Mutating a minibinder against a LuxR family transcriptional regulator

The target is a bacterial transcriptional regulator of the LuxR family.

Target sequence: MSIRITITDDHAIVREGLAALLSTRTDMEIVGEASTGHQTLDLVQRTQPDVAIIDLALPDIDGFEVVEHLRTLAPQTAVVLLTMHRSRQHVRRAFALGVSAYVLKESAGADLIEAVRAAHQKRRYISPTLADVLLEQDEPSPLERLSERERQVLVRVVRGMSSAEIAEELHLSPKTVETYRSRIMDKLDIHDIPGLVKFAIQEGLISLD

The starting binder has 78 residues: DVTPDELMTTLEEAVSSGGSREEILRILRRALRAVLRIIRRNQQNPPDDDDDPDDDDFDPEELHDIVRRLFDILFRRW

Structure prediction before any mutation:
């Protein structure tokens, strides 16, 4: 019997590539695709797949939030996270939430098929590339150095809001917002808006479009 | 129709010549769809009879290698 698989990613070309890769194996069957987190929850409930391949960067809800919901909605479905994020904290959080595998998109050609098979057999899978990430010295990510307030400001800055708009939304003065912007740039060692946007995309705070 | 090999060659030329992101993705999407069409045909119609015996049907491992290369190009450009 084939391993029944769903695919979640907000980019059609990625879903097409994953479909091609998985379809080279006769023991695998794609039973549905989704482009958002909410669509994924509906899809998994309807199809009850053996494995759900899920991107962390989704346009509506956090991919980790999808995983949390699936633990109750579809406890028999094994989750394989497929993402561009190499963060040690993301890897640790994923396995703490009970995912079966954390696979980098850049390594998917080599690793995904084995990860799916392991997940179907209820085994954890860590690709060799991720093993190197876990063995590195324990340095906090730059995002962890930001306070909750600084993170709130960062997200709004990269969405294009002015300091006055941010100040109104967060109930701060514009001067206080400028202070947070300066602290964010100093802590991240990023001193222009394009750099902050690139960082935010890399850390999964905003989607890549 | 254009074969996956022809599309792969076109894609590799576009990548090496510095083609635009849109051009590369368009060729890559066409190549992926061509591969998927062959895979689905082979699953429904296994080539174990005297069907056109040297029509250059890709064997499963060749198709897998093509898909791996396409997928590597996809994520290297992102």
């Amino acid at each position: 019997m084939s391993i029944r698989i769903t695919i979640t990613d907000d980019h059609a070309i990625v879903r097409e590539g994953l479909a091609a890769l998985l379809s080279t194996r006769t023991d695998m069957e794609i039973v549905g695709e989704a482009s958002t987190g909410h669509q994924t929850l509906d899809l998994v409930q309807r199809t009850q797949p053996d494995v759900a391949i899920i991107d962390l960067a989704l346009p509506d809800i956090d991919g980790f939030e999808v995983v949390e919901h699936l633990r109750t909605l579809a406890p028999q479905t094994a989750v394989v996270l497929l993402t561009m994020h190499r963060s040690r904290q993301h890897v640790r959080r994923a396995f703490a939430l009970g995912v079966s595998a954390y696979v980098l998109k850049e390594s998917a050609g080599a690793d995904l098929i084995e990860a799916v098979r392991a997940a179907h057999q209820k085994r954890r899978y860590i690709s060799p590339t991720l093993a190197d990430v876990l063995l590195e010295q324990d340095e906090p990510s730059p995002l962890e150095r930001l306070s909750e307030r600084e993170r709130q400001v960062l997200v709004r800055v990269v969405r294009g809001m002015s300091s006055a708009e941010i100040a109104e939304e967060l109930h701060l003065s514009p001067k206080t917002v400028e202070t947070y912007r300066s602290r964010i740039m100093d802590k991240l060692d990023i001193h222009d808006i394009p750099g902050l946007v690139k960082f935010a995309i890399q850390e999964g705070l905003i989607s890549l479009d | 129709d254009v074969t996956p090999d022809e599309l792969m060659t076109t894609l590799e030329e576009a990548v090496s010549s510095g083609g635009s992101r849109e051009e590369i993705l368009r060729i890559l999407r066409r190549a992926l769809r061509a591969v998927l069409r062959i895979i689905r045909r082979n699953q429904q119609n296994p080539p174990d009879d005297d069907d056109d015996p040297d029509d250059d049907d890709f064997d499963p491992e060749e198709l897998h290698d093509i898909v791996r290369r396409l997928f590597d190009i996809l994520f290297r450009r992102w």

The site centers on the target helix running from A12 to T24, with the loop residue R25 just past its end and a neighboring patch around K105 to G109. The binder covers it with its second and third helices. All structures and binding outcomes here rest on computed models, not measurements. Each trial mutates the best design so far, called the working design.

Trial 1 alters the binder by F75H, and its predicted grip on the target loosens. Binder F75, in helix 3, lies against target V14, K105 and E106. The histidine variant has no reliable pose, but a more polar ring probably suits the valine and the aliphatic stems of the charged residues less well. F75 stays.

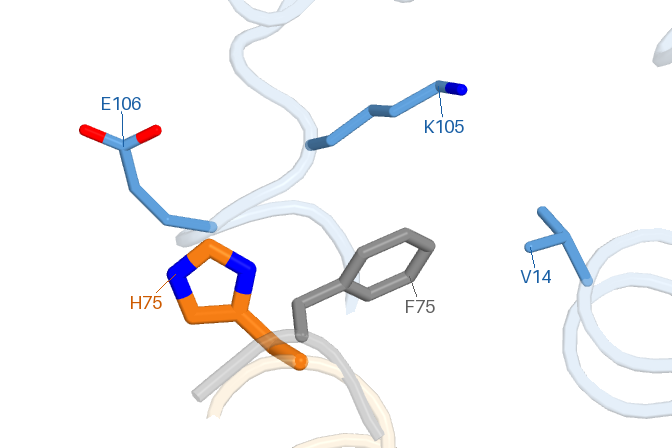
F75H near target V14, K105 and E106, with the old side chain gray, the new one orange and target residues blue. In every panel, a dashed line is a polar contact in that particular model; the discussion ignores those that don't recur across predictions.

Trial 2 takes a quick pass at V67K, which seems in the model to hurt binding badly. Binder V67 in helix 3 rests on target A20 and L21, and the lysine variant cannot be placed with confidence. A long, charged side chain is likely costly to bury against these nonpolar residues. V67 stays.

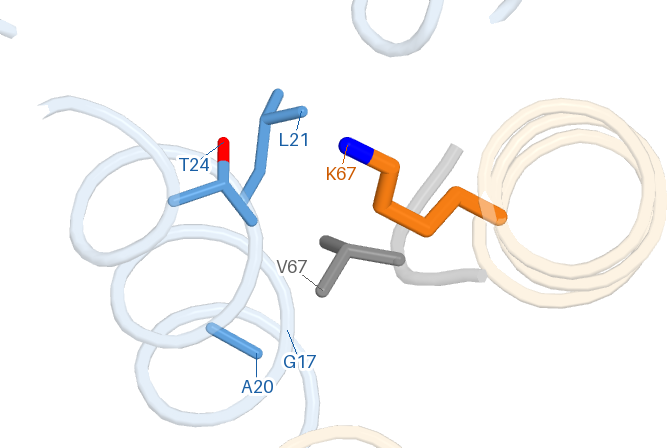
V67K near target G17, A20, L21 and T24.

Trial 3 evaluates variant E61D against the target: essentially no change in predicted affinity. The shorter acid in helix 3 keeps the salt bridge to target R25, and the backbone of binder P60 gains a hydrogen bond to that arginine. Either acid appears to serve. The mutation is not adopted.

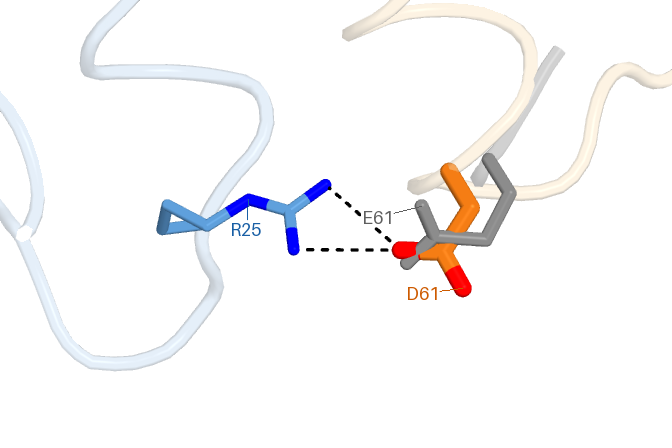
E61D beside target R25.

When I39M is modeled in trial 4, the complex is destabilized. Binder I39 in helix 2 touches target S23 and T24. Methionine is also nonpolar, but its extra length may fit poorly here; without a dependable pose, that remains a guess. I39 stays.

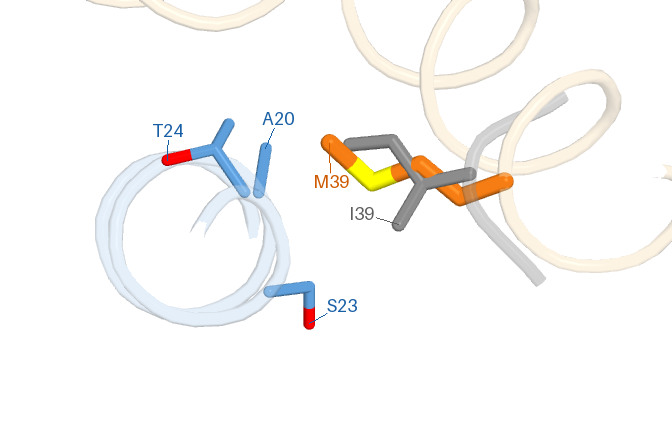
I39M near target A20, S23 and T24.

Compared with the working design, the L25F, F71Q variant of trial 5 ranks lower for predicted binding. Binder L25 in helix 2 only grazes target I13, while F71 in helix 3 covers target G17 and L18. The variant has no trustworthy pose. A polar amide on that nonpolar surface is a plausible cause, though the two effects are not separated. Both mutations are dropped.

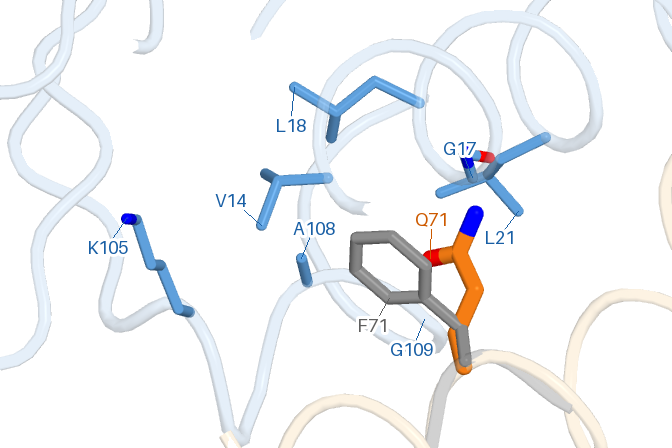
F71Q, laid onto the earlier design's pose, near target V14, G17, L18, L21, K105, A108 and G109.

Once L32Q, L36A, L63V and F71Y are made in trial 6, the binder is expected to hold the target more loosely. In helix 2, L32 lies on target E16 and G17, and L36 on target A20; in helix 3, L63 brushes target T24. The variant docks with no certainty. Added polarity at binder positions 32 and 71 could disrupt nonpolar packing, but no single mutation can be blamed. None is kept.

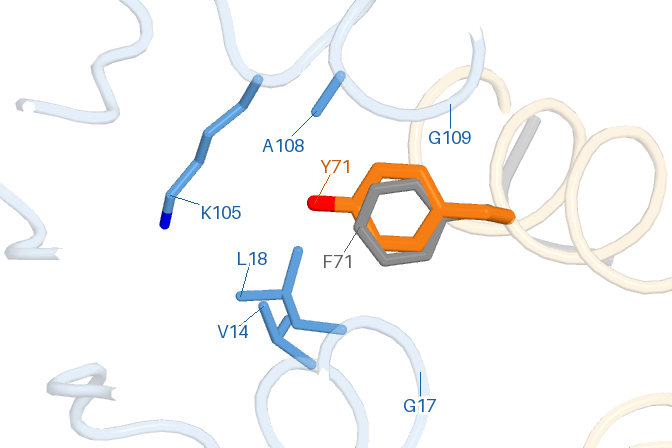
F71Y near target V14, G17, L18, K105, A108 and G109.

Trial 7 alters the binder by L36Q and Q43R, and its predicted grip tightens. Both sit in helix 2. Q36 still lies against target A20, as the leucine did. Binder Q43 hardly reached target S23, whereas R43 hydrogen-bonds to the backbone of target S23 and R25. A long hydrogen-bond donor suits the exposed carbonyls at the end of a helix, which may explain the gain, although the mutations are only tested together. Both enter the working design.

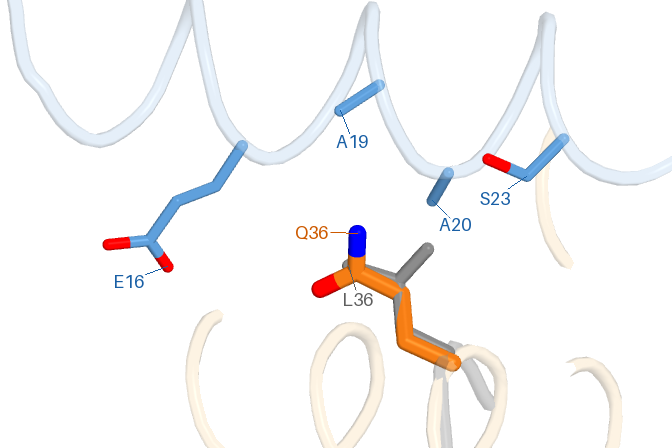
L36Q near target E16, A19, A20 and S23.

Trial 8 looks at L32F, which seems to help predicted binding greatly. The leucine touched target E16 and G17; the phenylalanine keeps both and extends to I13 and A20. Binder Q36 also gains target A19, while binder L28 loses target I13. Glycine and alanine leave a shallow hollow on the target helix, and a broad ring probably fills it better. F32 is carried forward.

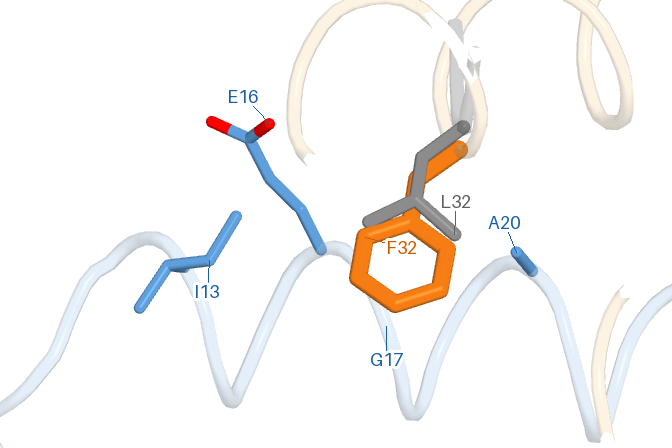
L32F near target I13, E16, G17 and A20.

Trial 9 evaluates variant H64A: about the same predicted affinity. Binder H64 in helix 3 leans on target T24 and R25, and alanine retains only T24. The ring's contact with the arginine apparently adds little. The working design is unchanged.

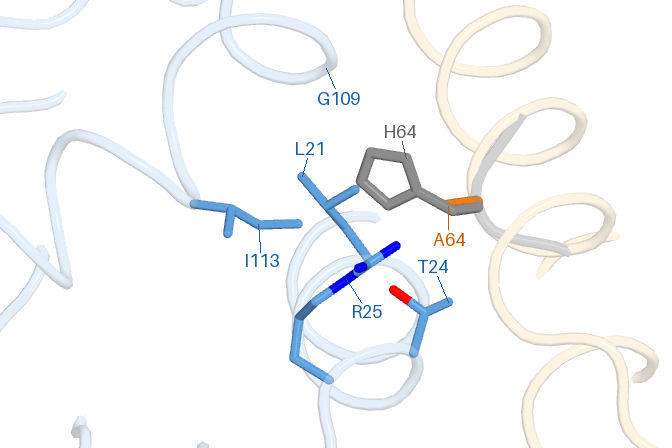
H64A near target L21, T24, R25, G109 and I113.

When R43D and L63N are modeled in trial 10, the complex is strongly destabilized. D43 loses the hydrogen bonds to the backbone of target S23 and R25 and makes no lasting contact. N63 skims target T24, much as the leucine did. Aspartate is short and cannot donate to carbonyls, which fits the loss, but a polar residue at 63 might also unsettle the binder's own packing. Both are dropped.

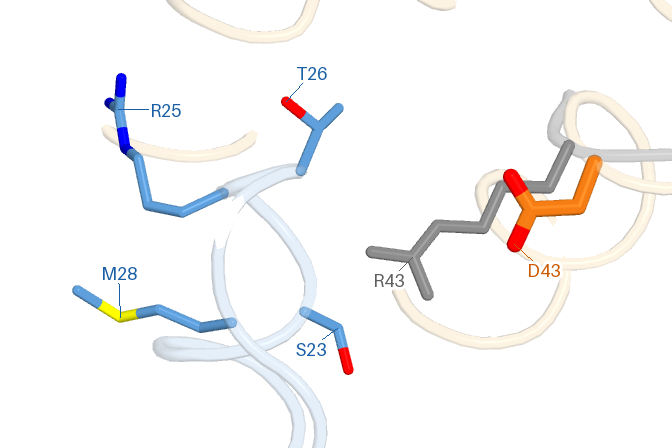
R43D near target S23, R25, T26 and M28.

Set against the working design, the F75L, R76F variant of trial 11 ranks about equally for predicted binding. Binder F75 by now touches target V14, M84, K105 and E106. Leucine keeps only K105, while binder F71 picks up V14, perhaps compensating. Binder position 76 has no stable contact either way. Taken with F75H, this suggests that nonpolar character matters more than a ring at 75. Neither mutation is adopted.

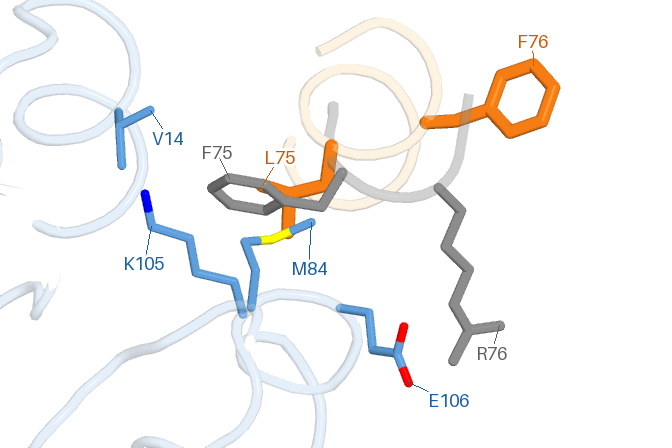
F75L and R76F, with target V14, M84, K105 and E106.

Once L25F and E61D are made in trial 12, the binder is expected to hold the target more tightly. F25 rests on target I13, as the leucine now does, and D61 keeps the salt bridge to target R25. Binder P60 gains its backbone hydrogen bond to that arginine, L28 regains target I13, and W78 reaches target V14, while R29 stops packing against target E16. E61D alone was neutral earlier, so a larger nonpolar face on I13 may be what helps, but L25F is never tested alone. Both are carried forward.

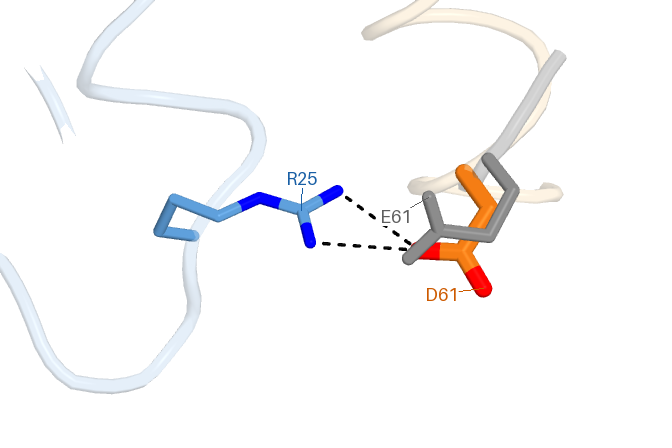
E61D next to target R25.

Trial 13 alters the binder by P4L, S17G, F71L and W78M, and its predicted grip tightens. Binder positions 4 and 17, in helix 1, make no persistent contact with the target. L71 keeps target G17 and L21 but gives up L18; M78, at the binder's tail, keeps target H11 and V14 but gives up M84. Binder L74 gains target V14, while V35 loses target A20 and F75 loses target M84. These contacts do not explain the gain, and no one mutation can be credited. Unlike the glutamine and tyrosine tried earlier, leucine leaves position 71 fully nonpolar. All four join the working design.

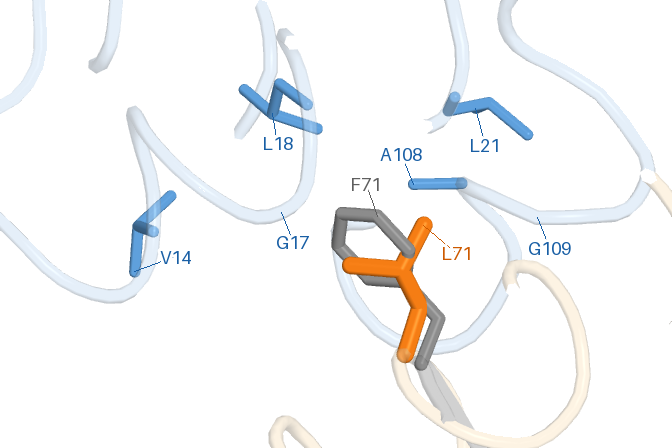
F71L near target V14, G17, L18, L21, A108 and G109.

Trial 14 checks S16A with R68E: the pair seems binding-neutral in the model. Binder position 16, in helix 1, stays clear of the target. R68 in helix 3 hydrogen-bonds to the backbone of target G109 and touches G109 and A110; glutamate keeps only the packing on G109. Binder H64 takes over the hydrogen bond and gains target L21, possibly offsetting the loss. Neither is kept.

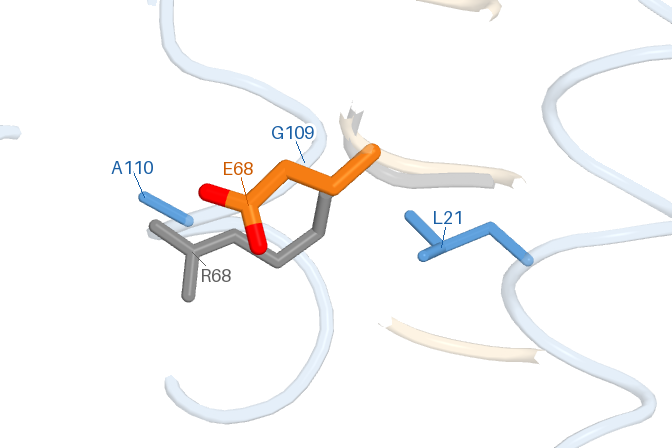
R68E near target L21, G109 and A110.

Trial 15 evaluates variant I39A, V67A: no real change in predicted affinity. A39 keeps target S23 but loses T24, and A67 keeps target L21 but loses A20. Neighbors fill in, with binder V35 reaching target A20, L63 resting on target T24 and H64 hydrogen-bonding to it. Both positions seem to tolerate shrinking better than the longer methionine and lysine tried before. The working design stands.

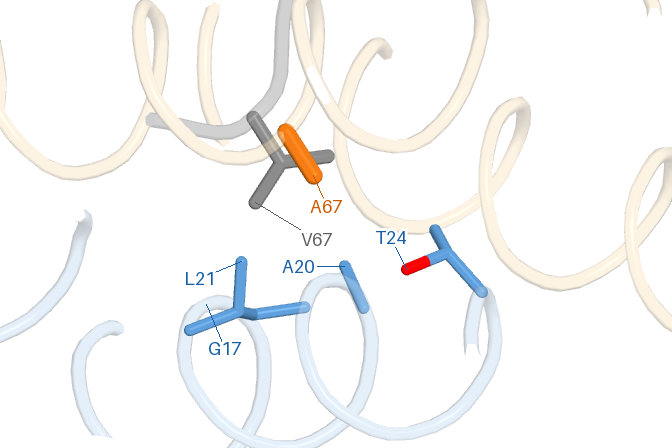
V67A near target G17, A20, L21 and T24.

When H64A and R68E are modeled together in trial 16, the complex is largely unaffected. A64 touches only target T24, E68 lies against target G109 and A110, and binder V35 gains target A20. Neither mutated residue now hydrogen-bonds to G109, so that bond appears dispensable. The pair is not adopted.

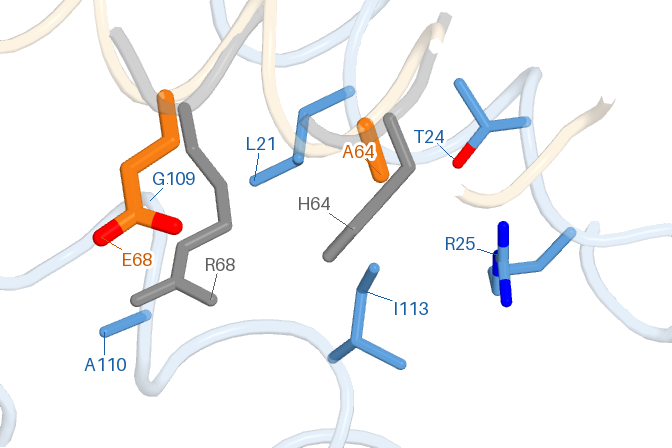
H64A and R68E near target L21, T24, R25, G109, A110 and I113.

Compared with the working design, the R68E variant of trial 17 ranks about the same for predicted binding. Glutamate again keeps only its packing on target G109, while binder H64 bonds to that residue's backbone and touches target L21. The charge at binder position 68 seems to matter little. R68 stays.

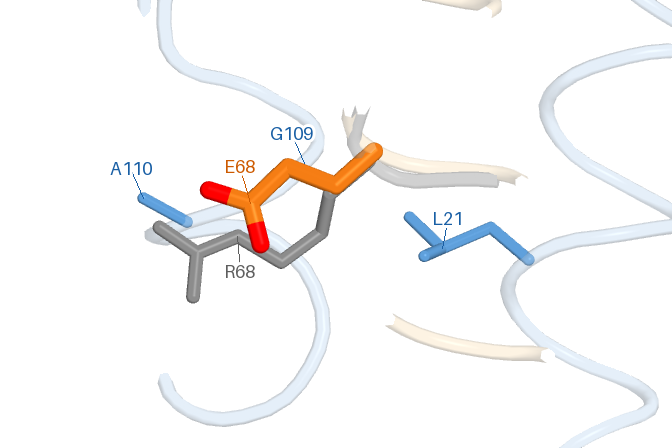
R68E alone, near target L21, G109 and A110.

The best design overall comes from trial 13 and carries P4L, S17G, L25F, L32F, L36Q, Q43R, E61D, F71L and W78M. Its modeled interface is confident, and its predicted binding is far better than that of the start.

Final sequence: DVTLDELMTTLEEAVSGGGSREEIFRILRRAFRAVQRIIRRNRQNPPDDDDDPDDDDFDPDELHDIVRRLLDILFRRM

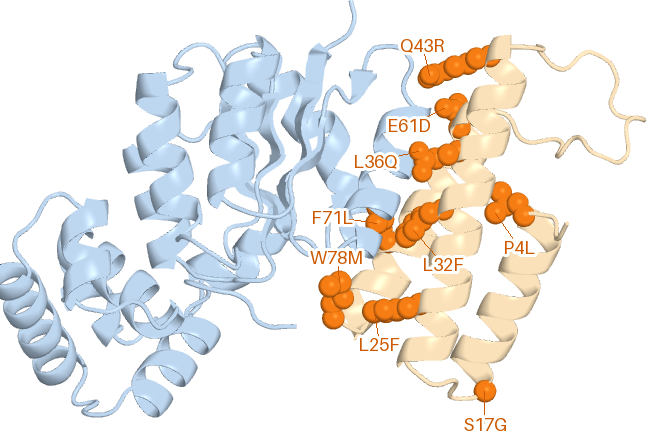
The whole final complex, with the target pale blue, the binder pale orange and side chains that differ from the start as orange spheres.

For this target, the predictions favor nonpolar coverage of the helix face from I13 to L21. The clearest gain comes from phenylalanine at binder position 32, over target G17 and A20. It is supported by phenylalanine at 25 against target I13 and nonpolar residues at 71, 74 and 75, with small or branched nonpolar side chains at 39 and 67. Around the rim, the favored design has arginine at 43 donating to the backbone near target S23, an acid at 61 facing target R25, and arginines at 29 and 33, never varied here, pairing with target E16. Binder positions 64 and 68 are permissive. The models argue against lysine at 67, histidine at 75 and methionine at 39 and, less directly because they came with other mutations, against polar groups at 32 and 71 or an acid at 43.